# Side-chain substitutions in a minibinder against copper-exporting P-type ATPase A

The target is copper-exporting P-type ATPase A from Bacteroidota, possibly a single domain of it.

Target sequence: MKIKYLISIITLLTLSCTLQAQQSEIQDKKNKSETIIIQTNGHCETCKNKIENELAFEKGIKDVVYDLSTSKVKVVYNPKKTNPDQIRRFIAKLGYDADDIKANNNHQTECKKNK

Starting binder: SEEMRRALRELREEALRRPEIDEDDLRERFLRIIRRYLGPEIAYALMRILGNATRQQIIRAIIIFINQ

The two are predicted to dock like this:
């Protein structure tokens, strides 16, 4: 069952590749996006997975990539639907510092390497 | 999976009927359906693929998952 959906994902990757060159000329008005990089204090794979999988489905979020080596998360978003402050507060609600916004400090139990 | 296909067909039909639904709203509704029926891991992978997708690309993705 999951293999069928993997094939669907691969098909979408090839389709996305063919349409990107055409797309860059018309996207500036309808599909505007902004990128922010937010400093967190998550240091482990569990932290990365939690932030990526929870933040990805918040309103206005287009992409989420967490870099474990720097503990920074790159977020691509639609500024008409969300903003950096809302994104930071969501990360803080998950238990991680987000730039100047402090977390609830709950991630320690999820990340046993975190001192 | 029949429930997922029905939800995806309804979304596709609504998207074709209502051109004012933008690509971000359509993508978010599609991903919500995928997360509900296939889980957050597949939905996250799809989000990565569809982050800059046009409306037509999202409709094609919906059709691919209907035909599963």
């Amino acid at each position: 069952m999951k293999i069928k959906y993997l094939i669907s994902i691969i098909t979408l990757l090839t389709l996305s590749c063919t349409l990107q060159a055409q797309q860059s000329e018309i996207q500036d008005k309808k599909n505007k996006s902004e990128t922010i990089i937010i400093q967190t204090n998550g240091h482990c794979e569990t932290c990365k997975n939690k932030i990526e999988n929870e933040l990805a489905f918040e309103k206005g979020i287009k992409d989420v990539v967490y870099d474990l080596s720097t503990s920074k998360v790159k977020v691509v978003y639609n500024p008409k639907k969300t903003n950096p402050d809302q994104i930071r507060r969501f990360i803080a609600k998950l238990g991680y510092d987000a730039d100047d916004i402090k977390a609830n400090n709950n991630h320690q139990t999820e990340c046993k390497k975190n001192k | 999976s029949e429930e997922m296909r029905r939800a995806l067909r309804e979304l596709r039909e609504e998207a074709l009927r209502r051109p004012e639904i933008d690509e971000d709203d359509l993508r978010e509704r599609f991903l919500r359906i995928i997360r509900r029926y296939l889980g957050p891991e597949i939905a996250y992978a799809l989000m990565r693929i569809l982050g800059n997708a046009t409306r037509q690309q999202i409709i094609r993705a919906i059709i691919i998952f209907i035909n599963q």

All structures and changes in binding described here are computer predictions, not laboratory measurements.

## R48Y + T54N

Q: The binder's Arg48, in helix 3, forms a salt bridge with target Asp63, and its loop residue Thr54 grazes target Gln23. How do tyrosine and asparagine compare?

A: The predicted loss is large, and the starting design remains the reference. No reliable pose emerges, plausibly because tyrosine cannot pair with aspartate's charge.

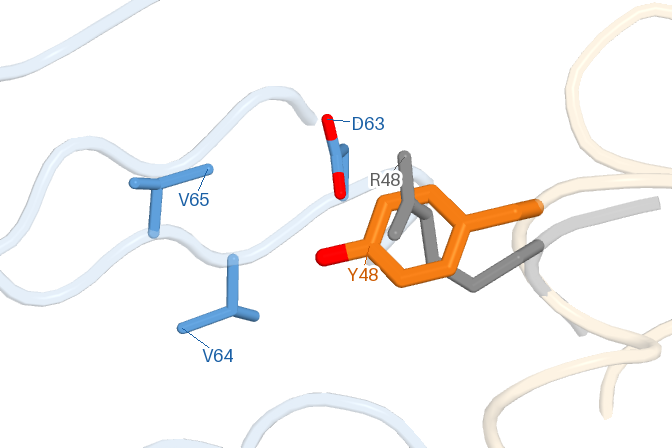
R48Y beside target Asp63, with the old side chain gray, the new one orange and target residues blue. Each close-up shows one of several predicted models, with close polar atoms joined by dashes; the text counts only contacts that most of the models share.

## E23D + E28L

Q: In helix 2, binder Glu23 touches target Asn31, while binder Glu28 lies against target Lys59 and hydrogen-bonds to the target's Gly60 backbone. What follows from aspartate and leucine?

A: The variant ranks better and becomes the reference. Asp23 hydrogen-bonds to target Asn31, and Leu28 packs against target Phe57 and Lys59. Covering that aromatic ring may help, though either substitution could be responsible.

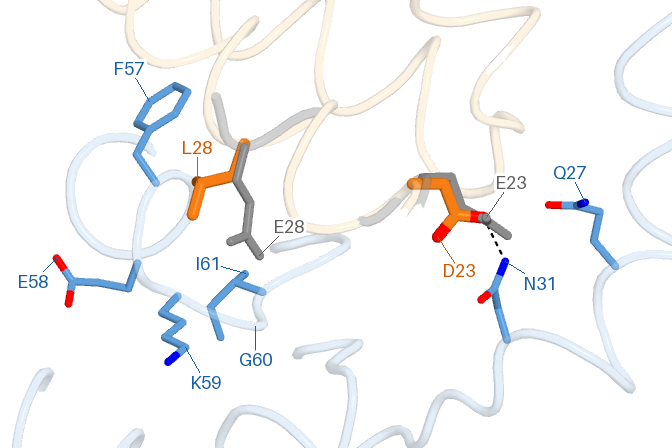
E23D and E28L with target Asn31, Phe57 and Lys59.

## D25W + R35V

Q: Along helix 2, binder Asp25 pairs with target Lys81, and binder Arg35 rests on target Phe57. What about tryptophan and valine?

A: The calculation strongly disfavors them and finds no dependable pose. Losing the charge pair, arginine's reach, or both may explain it.

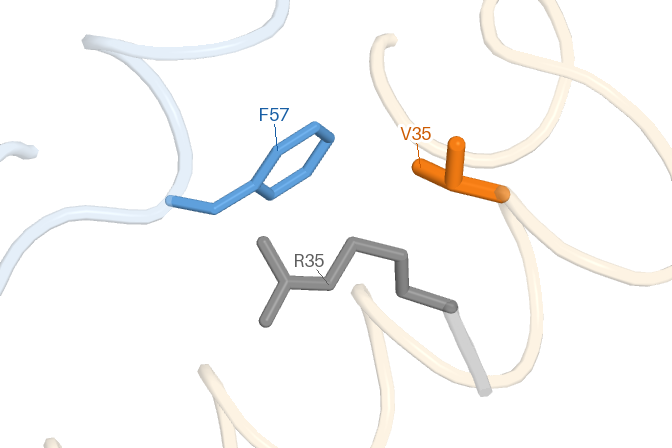
R35V beside target Phe57.

## R32L + L50F

Q: Binder Arg32 (helix 2) hydrogen-bonds to the target's Phe57 backbone, whereas binder Leu50 (helix 3) has no consistent contact. How do leucine and phenylalanine fare?

A: The ranking hardly moves, so the reference stays. Leu32 only brushes target Phe57, suggesting that the hydrogen bond is dispensable.

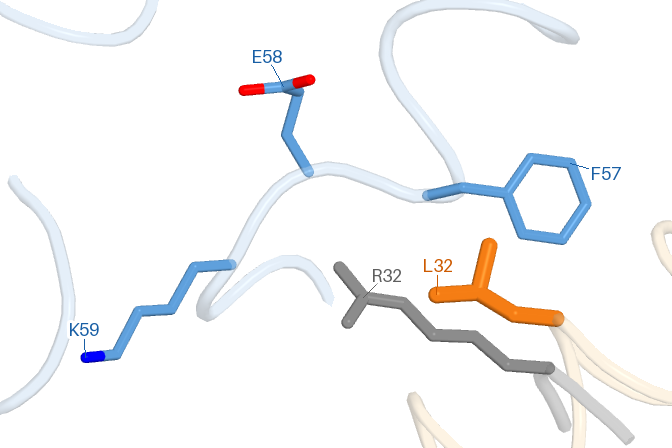
R32L near target Phe57, Glu58 and Lys59.

## R27E + I49T

Q: Binder Arg27 (helix 2) sits against the similarly charged target Lys62, and binder Ile49 (helix 3) touches target Leu13. What do glutamate and threonine bring?

A: Predicted binding is about the same, and neither is kept. Glu27 forms a salt bridge with target Lys62, and Thr49 meets target Ile9, Leu12 and Leu13. Binder Asp23 loses its hydrogen bond, perhaps offsetting these additions.

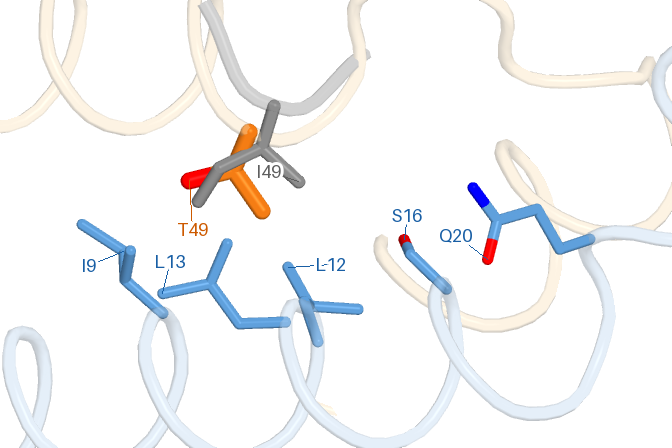
I49T among target Ile9, Leu12 and Leu13.

## S1G + M47S

Q: The backbone of binder Ser1 hydrogen-bonds to target Tyr5, and binder Met47 (helix 3) presses on target Ala56 and Asp63. What happens with glycine and serine?

A: A large predicted gain makes this the reference. Gly1 has no lasting contact, Ser47 skims target Ala56 and Lys62, and binder Arg27 gains a hydrogen bond to the target's Lys62 backbone. Less bulk at 47 may let the surfaces settle together, but neither substitution is tested alone.

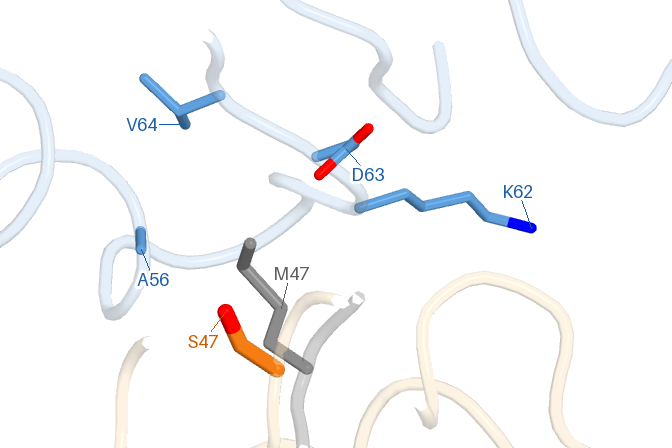
M47S near target Ala56, Lys62 and Asp63.

## T54S + I63T

Q: Neither binder Thr54 (loop) nor binder Ile63 (helix 4) steadily touches the target. How do serine and threonine rank?

A: They rank level with the reference, which stays. Both remain off the interface, probably explaining the tie, although binder Arg48 and Phe65 now reach target Val65 and Leu12, respectively.

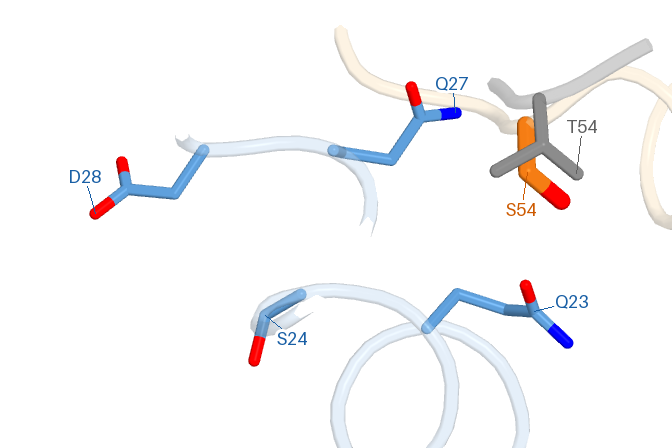
T54S with target Gln23 and Gln27.

## P40A + G51A

Q: Binder Pro40 (helix 3) contacts target Asn53, and binder Gly51 (loop) grazes target Lys62. What if both become alanine?

A: Little change is predicted, and the reference holds. Ala40 keeps the contact, Ala51 meets target Asp63, and binder Arg48 touches target Val65. Binder Arg35 loses its salt bridge to target Glu54, possibly cancelling any benefit.

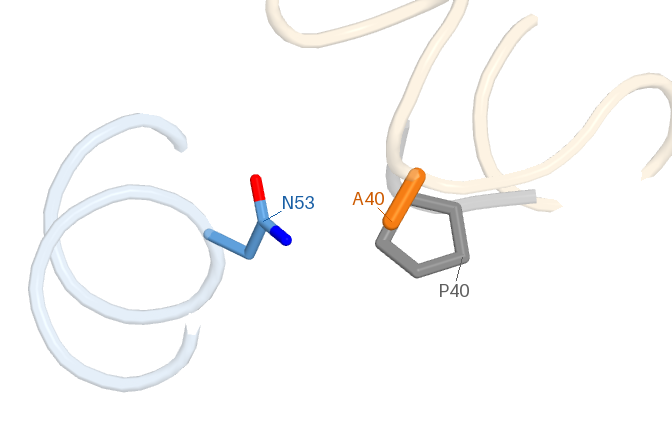
P40A beside target Asn53.

## L28N + A43L

Q: Binder Leu28 and Ala43, from helices 2 and 3, both contact target Phe57, with Leu28 also on target Lys59. What do asparagine and leucine do?

A: The variant ranks far worse and cannot be placed reliably. Asparagine may be too polar for the ring, or leucine too bulky for alanine's space.

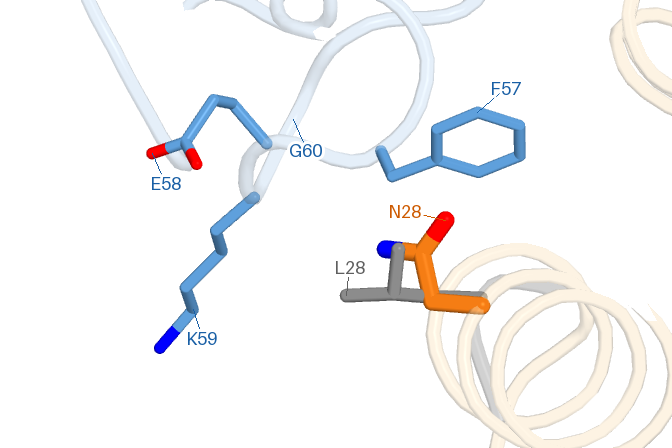
L28N laid onto the reference pose, near target Phe57 and Lys59.

## R35L + N52W

Q: Binder Arg35 pairs with target Glu54 and leans on target Phe57, while binder Asn52 (loop) lacks a regular partner. How do leucine and tryptophan compare?

A: This variant is predicted to bind more weakly. Leu35 still touches the ring and Trp52 reaches target Ser33 and Val76. The likely costs are the missing salt bridge and binder Arg27 trading its hydrogen bond with target Lys62 for a close approach of like charges.

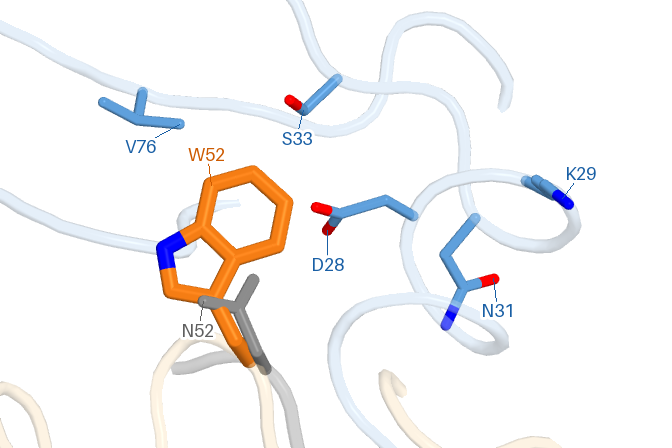
N52W near target Ser33 and Val76.

## I42T + R48F

Q: In helix 3, binder Ile42 makes no stable target contact, and binder Arg48 pairs with target Asp63. What comes of threonine and phenylalanine?

A: A large predicted loss follows, with no trustworthy pose. An uncharged ring probably cannot replace the salt bridge, though Thr42 might also disturb the binder's fold.

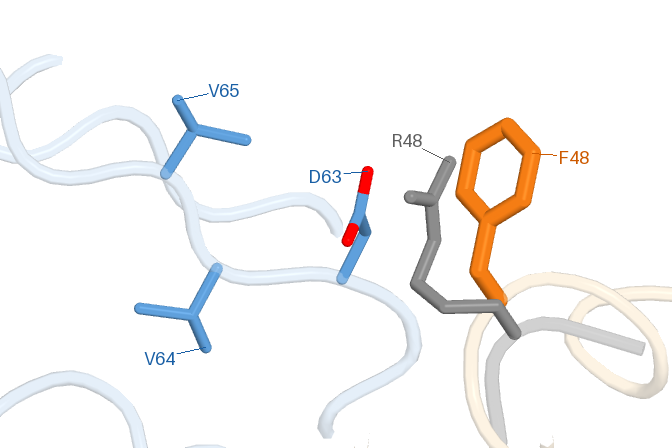
R48F beside target Asp63 and Val65.

## S47Y + I49T

Q: Binder Ser47 lightly touches target Ala56 and Lys62, and binder Ile49 rests on target Leu13. What about tyrosine and threonine?

A: The pair is heavily disfavored by the calculation, and its placement is uncertain. Because I49T is tolerated alongside R27E, crowding by Tyr47 is the likelier cause.

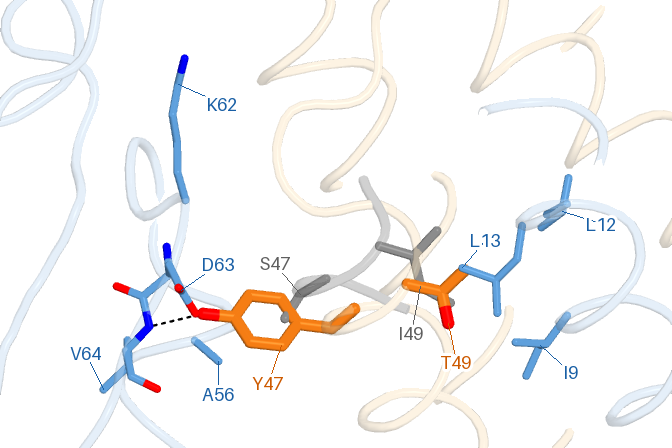
S47Y and I49T with target Leu13, Ala56 and Lys62.

## D24N + L28E

Q: Binder Asp24 (helix 2) pairs with target Lys62, hydrogen-bonds to target Asn78 and touches target Lys81. Binder Leu28 covers target Phe57 and Lys59. How do asparagine and glutamate fare?

A: They rank far worse, without a convincing pose. The starting design accommodates Glu28, which hints that neutralizing Asp24 adds to the damage.

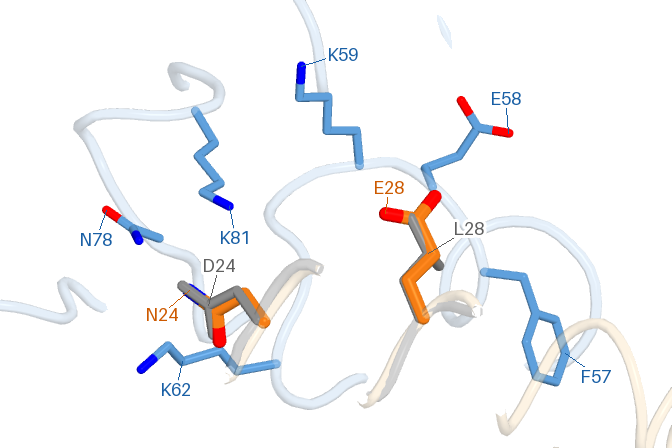
D24N and L28E laid onto the reference pose, with target Phe57, Lys62 and Asn78.

## L28F + S47A

Q: Binder Leu28 lies on target Phe57 and Lys59, and binder Ser47 skims target Ala56 and Lys62. What follows from phenylalanine and alanine?

A: Much weaker binding is predicted. Phe28 keeps both partners and adds target Glu58, while Ala47 brushes target Phe57 and Lys62. These contacts do not explain the loss.

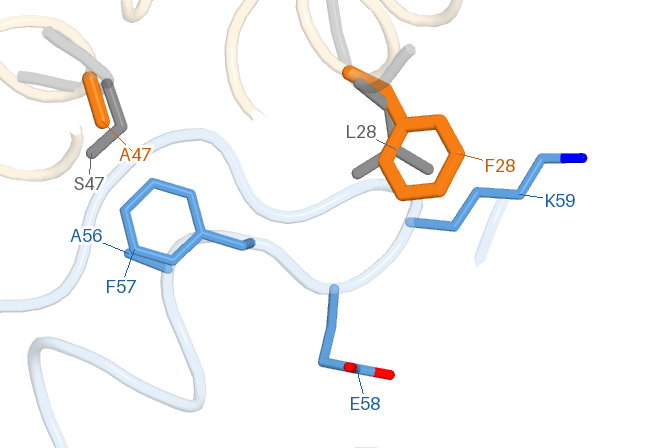
L28F and S47A with target Ala56, Phe57, Glu58 and Lys59.

## I49A + N52D

Q: Binder Ile49 touches target Leu13, while binder Asn52 has no settled contact. What do alanine and aspartate bring?

A: The result is a predicted loss. Ala49 still meets target Leu13, Asp52 bonds with target Ser33 and Lys62, and binder Tyr44 gains a hydrogen bond to target Glu52. These polar links may not repay the loss of hydrophobic bulk at 49.

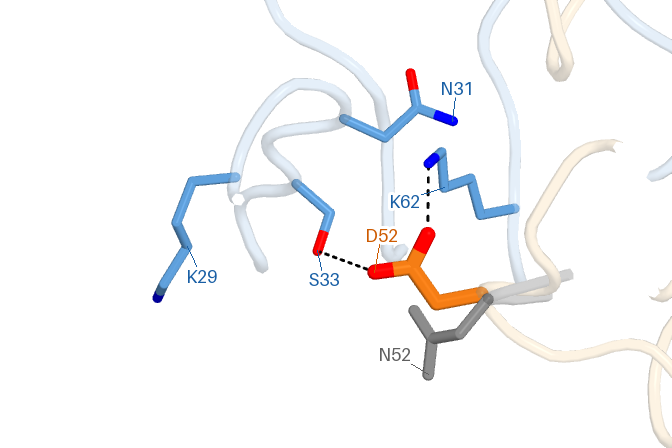
N52D near target Ser33 and Lys62.

## L28E + R48M

Q: Binder Leu28 contacts target Phe57 and Lys59, and binder Arg48 pairs with target Asp63. How do glutamate and methionine rank?

A: Far worse, and no pose is dependable. Putting a charge beside the ring while removing one opposite the aspartate probably weakens both patches.

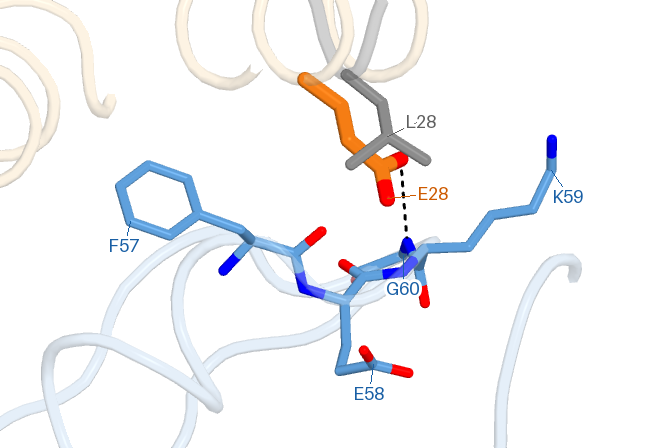
L28E beside target Phe57 and Lys59.

## R48Q + I64L

Q: Binder Arg48 forms its salt bridge with target Asp63, while binder Ile64 (helix 4) has no persistent contact. What happens with glutamine and leucine?

A: The variant is predicted to bind much more weakly. Gln48 hydrogen-bonds to target Asp63, and Leu64 meets target Thr11 and Leu12. A neutral hydrogen bond seems a poor substitute for the charge pair.

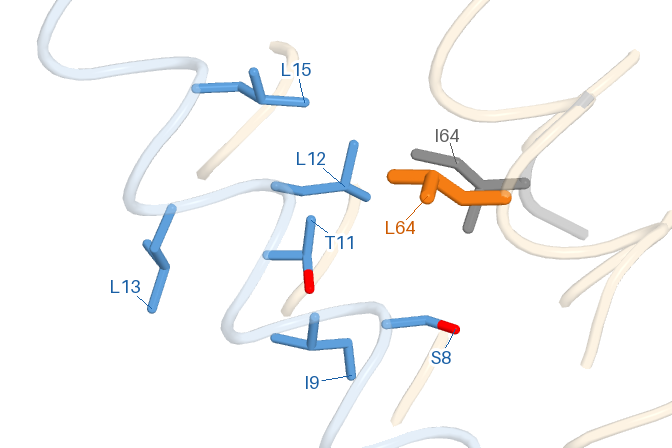
I64L near target Thr11 and Leu12.

## T54S + Q57E

Q: Binder Thr54 lacks a steady partner, and binder Gln57 (helix 4) hydrogen-bonds to target Gln20. What about serine and glutamate?

A: The calculation shows no clear preference, so the reference stays. Ser54 grazes target Gln23 and Glu57 rests on target Leu19, suggesting that the original hydrogen bond matters little.

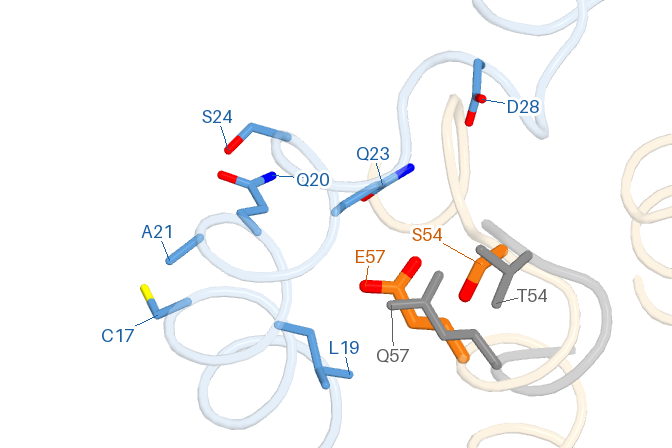
T54S and Q57E with target Leu19, Gln20 and Gln23.

## G51D + Q68L

Q: Binder Gly51, in a loop, just reaches target Lys62, and the binder's terminal Gln68 brushes target Tyr5. How do aspartate and leucine fare?

A: The predicted loss is large, with no reliable placement. Such faint contacts do not account for it, though Asp51 might be repelled by target Asp63, which the tolerated Ala51 touches.

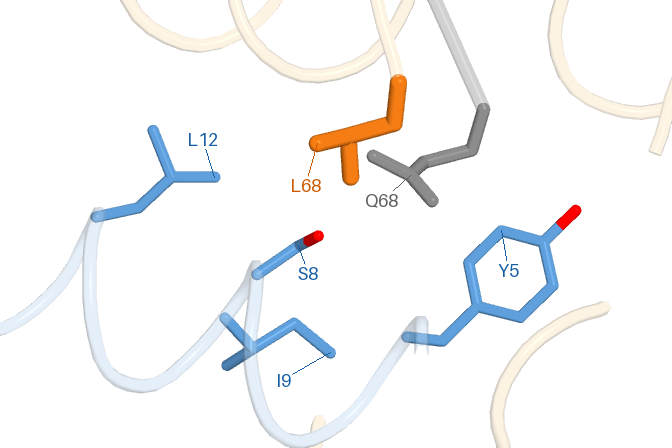
Q68L near target Tyr5 and Ser8.

## The resulting design

The best design carries S1G + E23D + E28L + M47S. It ranks far better than the start, and its interface is predicted with confidence.

Final binder: GEEMRRALRELREEALRRPEIDDDDLRLRFLRIIRRYLGPEIAYALSRILGNATRQQIIRAIIIFINQ

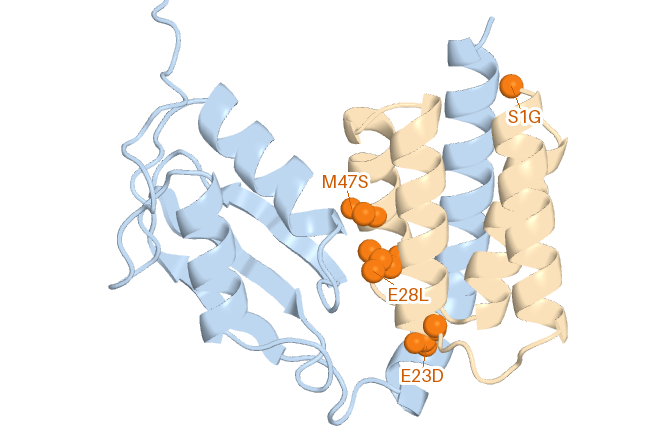
The final complex, with the target pale blue, the binder pale orange and substituted side chains as orange spheres.

## What this target wants from a binder

Since substitutions come in pairs, single-position preferences are inferences. The predictions favor enclosing target Phe57 with binder Leu28, Leu31, Ala43 and Arg35, the last also pairing with target Glu54. Binder Tyr44 lies on target Glu52 and Ala56, though it is never varied.

They also favor matched charges: arginine at binder position 48 for target Asp63, and aspartate at 24 for target Lys62. Binder Asp22 pairs with target Lys81, while binder Arg27 holds the target's backbone but appears replaceable. Serine is preferred at 47, and a side chain larger than alanine at 49.

The calculation disfavors variants that neutralize 24 or 48, enlarge 43 or 47, shorten 35, or put polar or aromatic residues at 28. Extra contacts from position 52 or helix 4 bring no predicted gain in the pairs tried.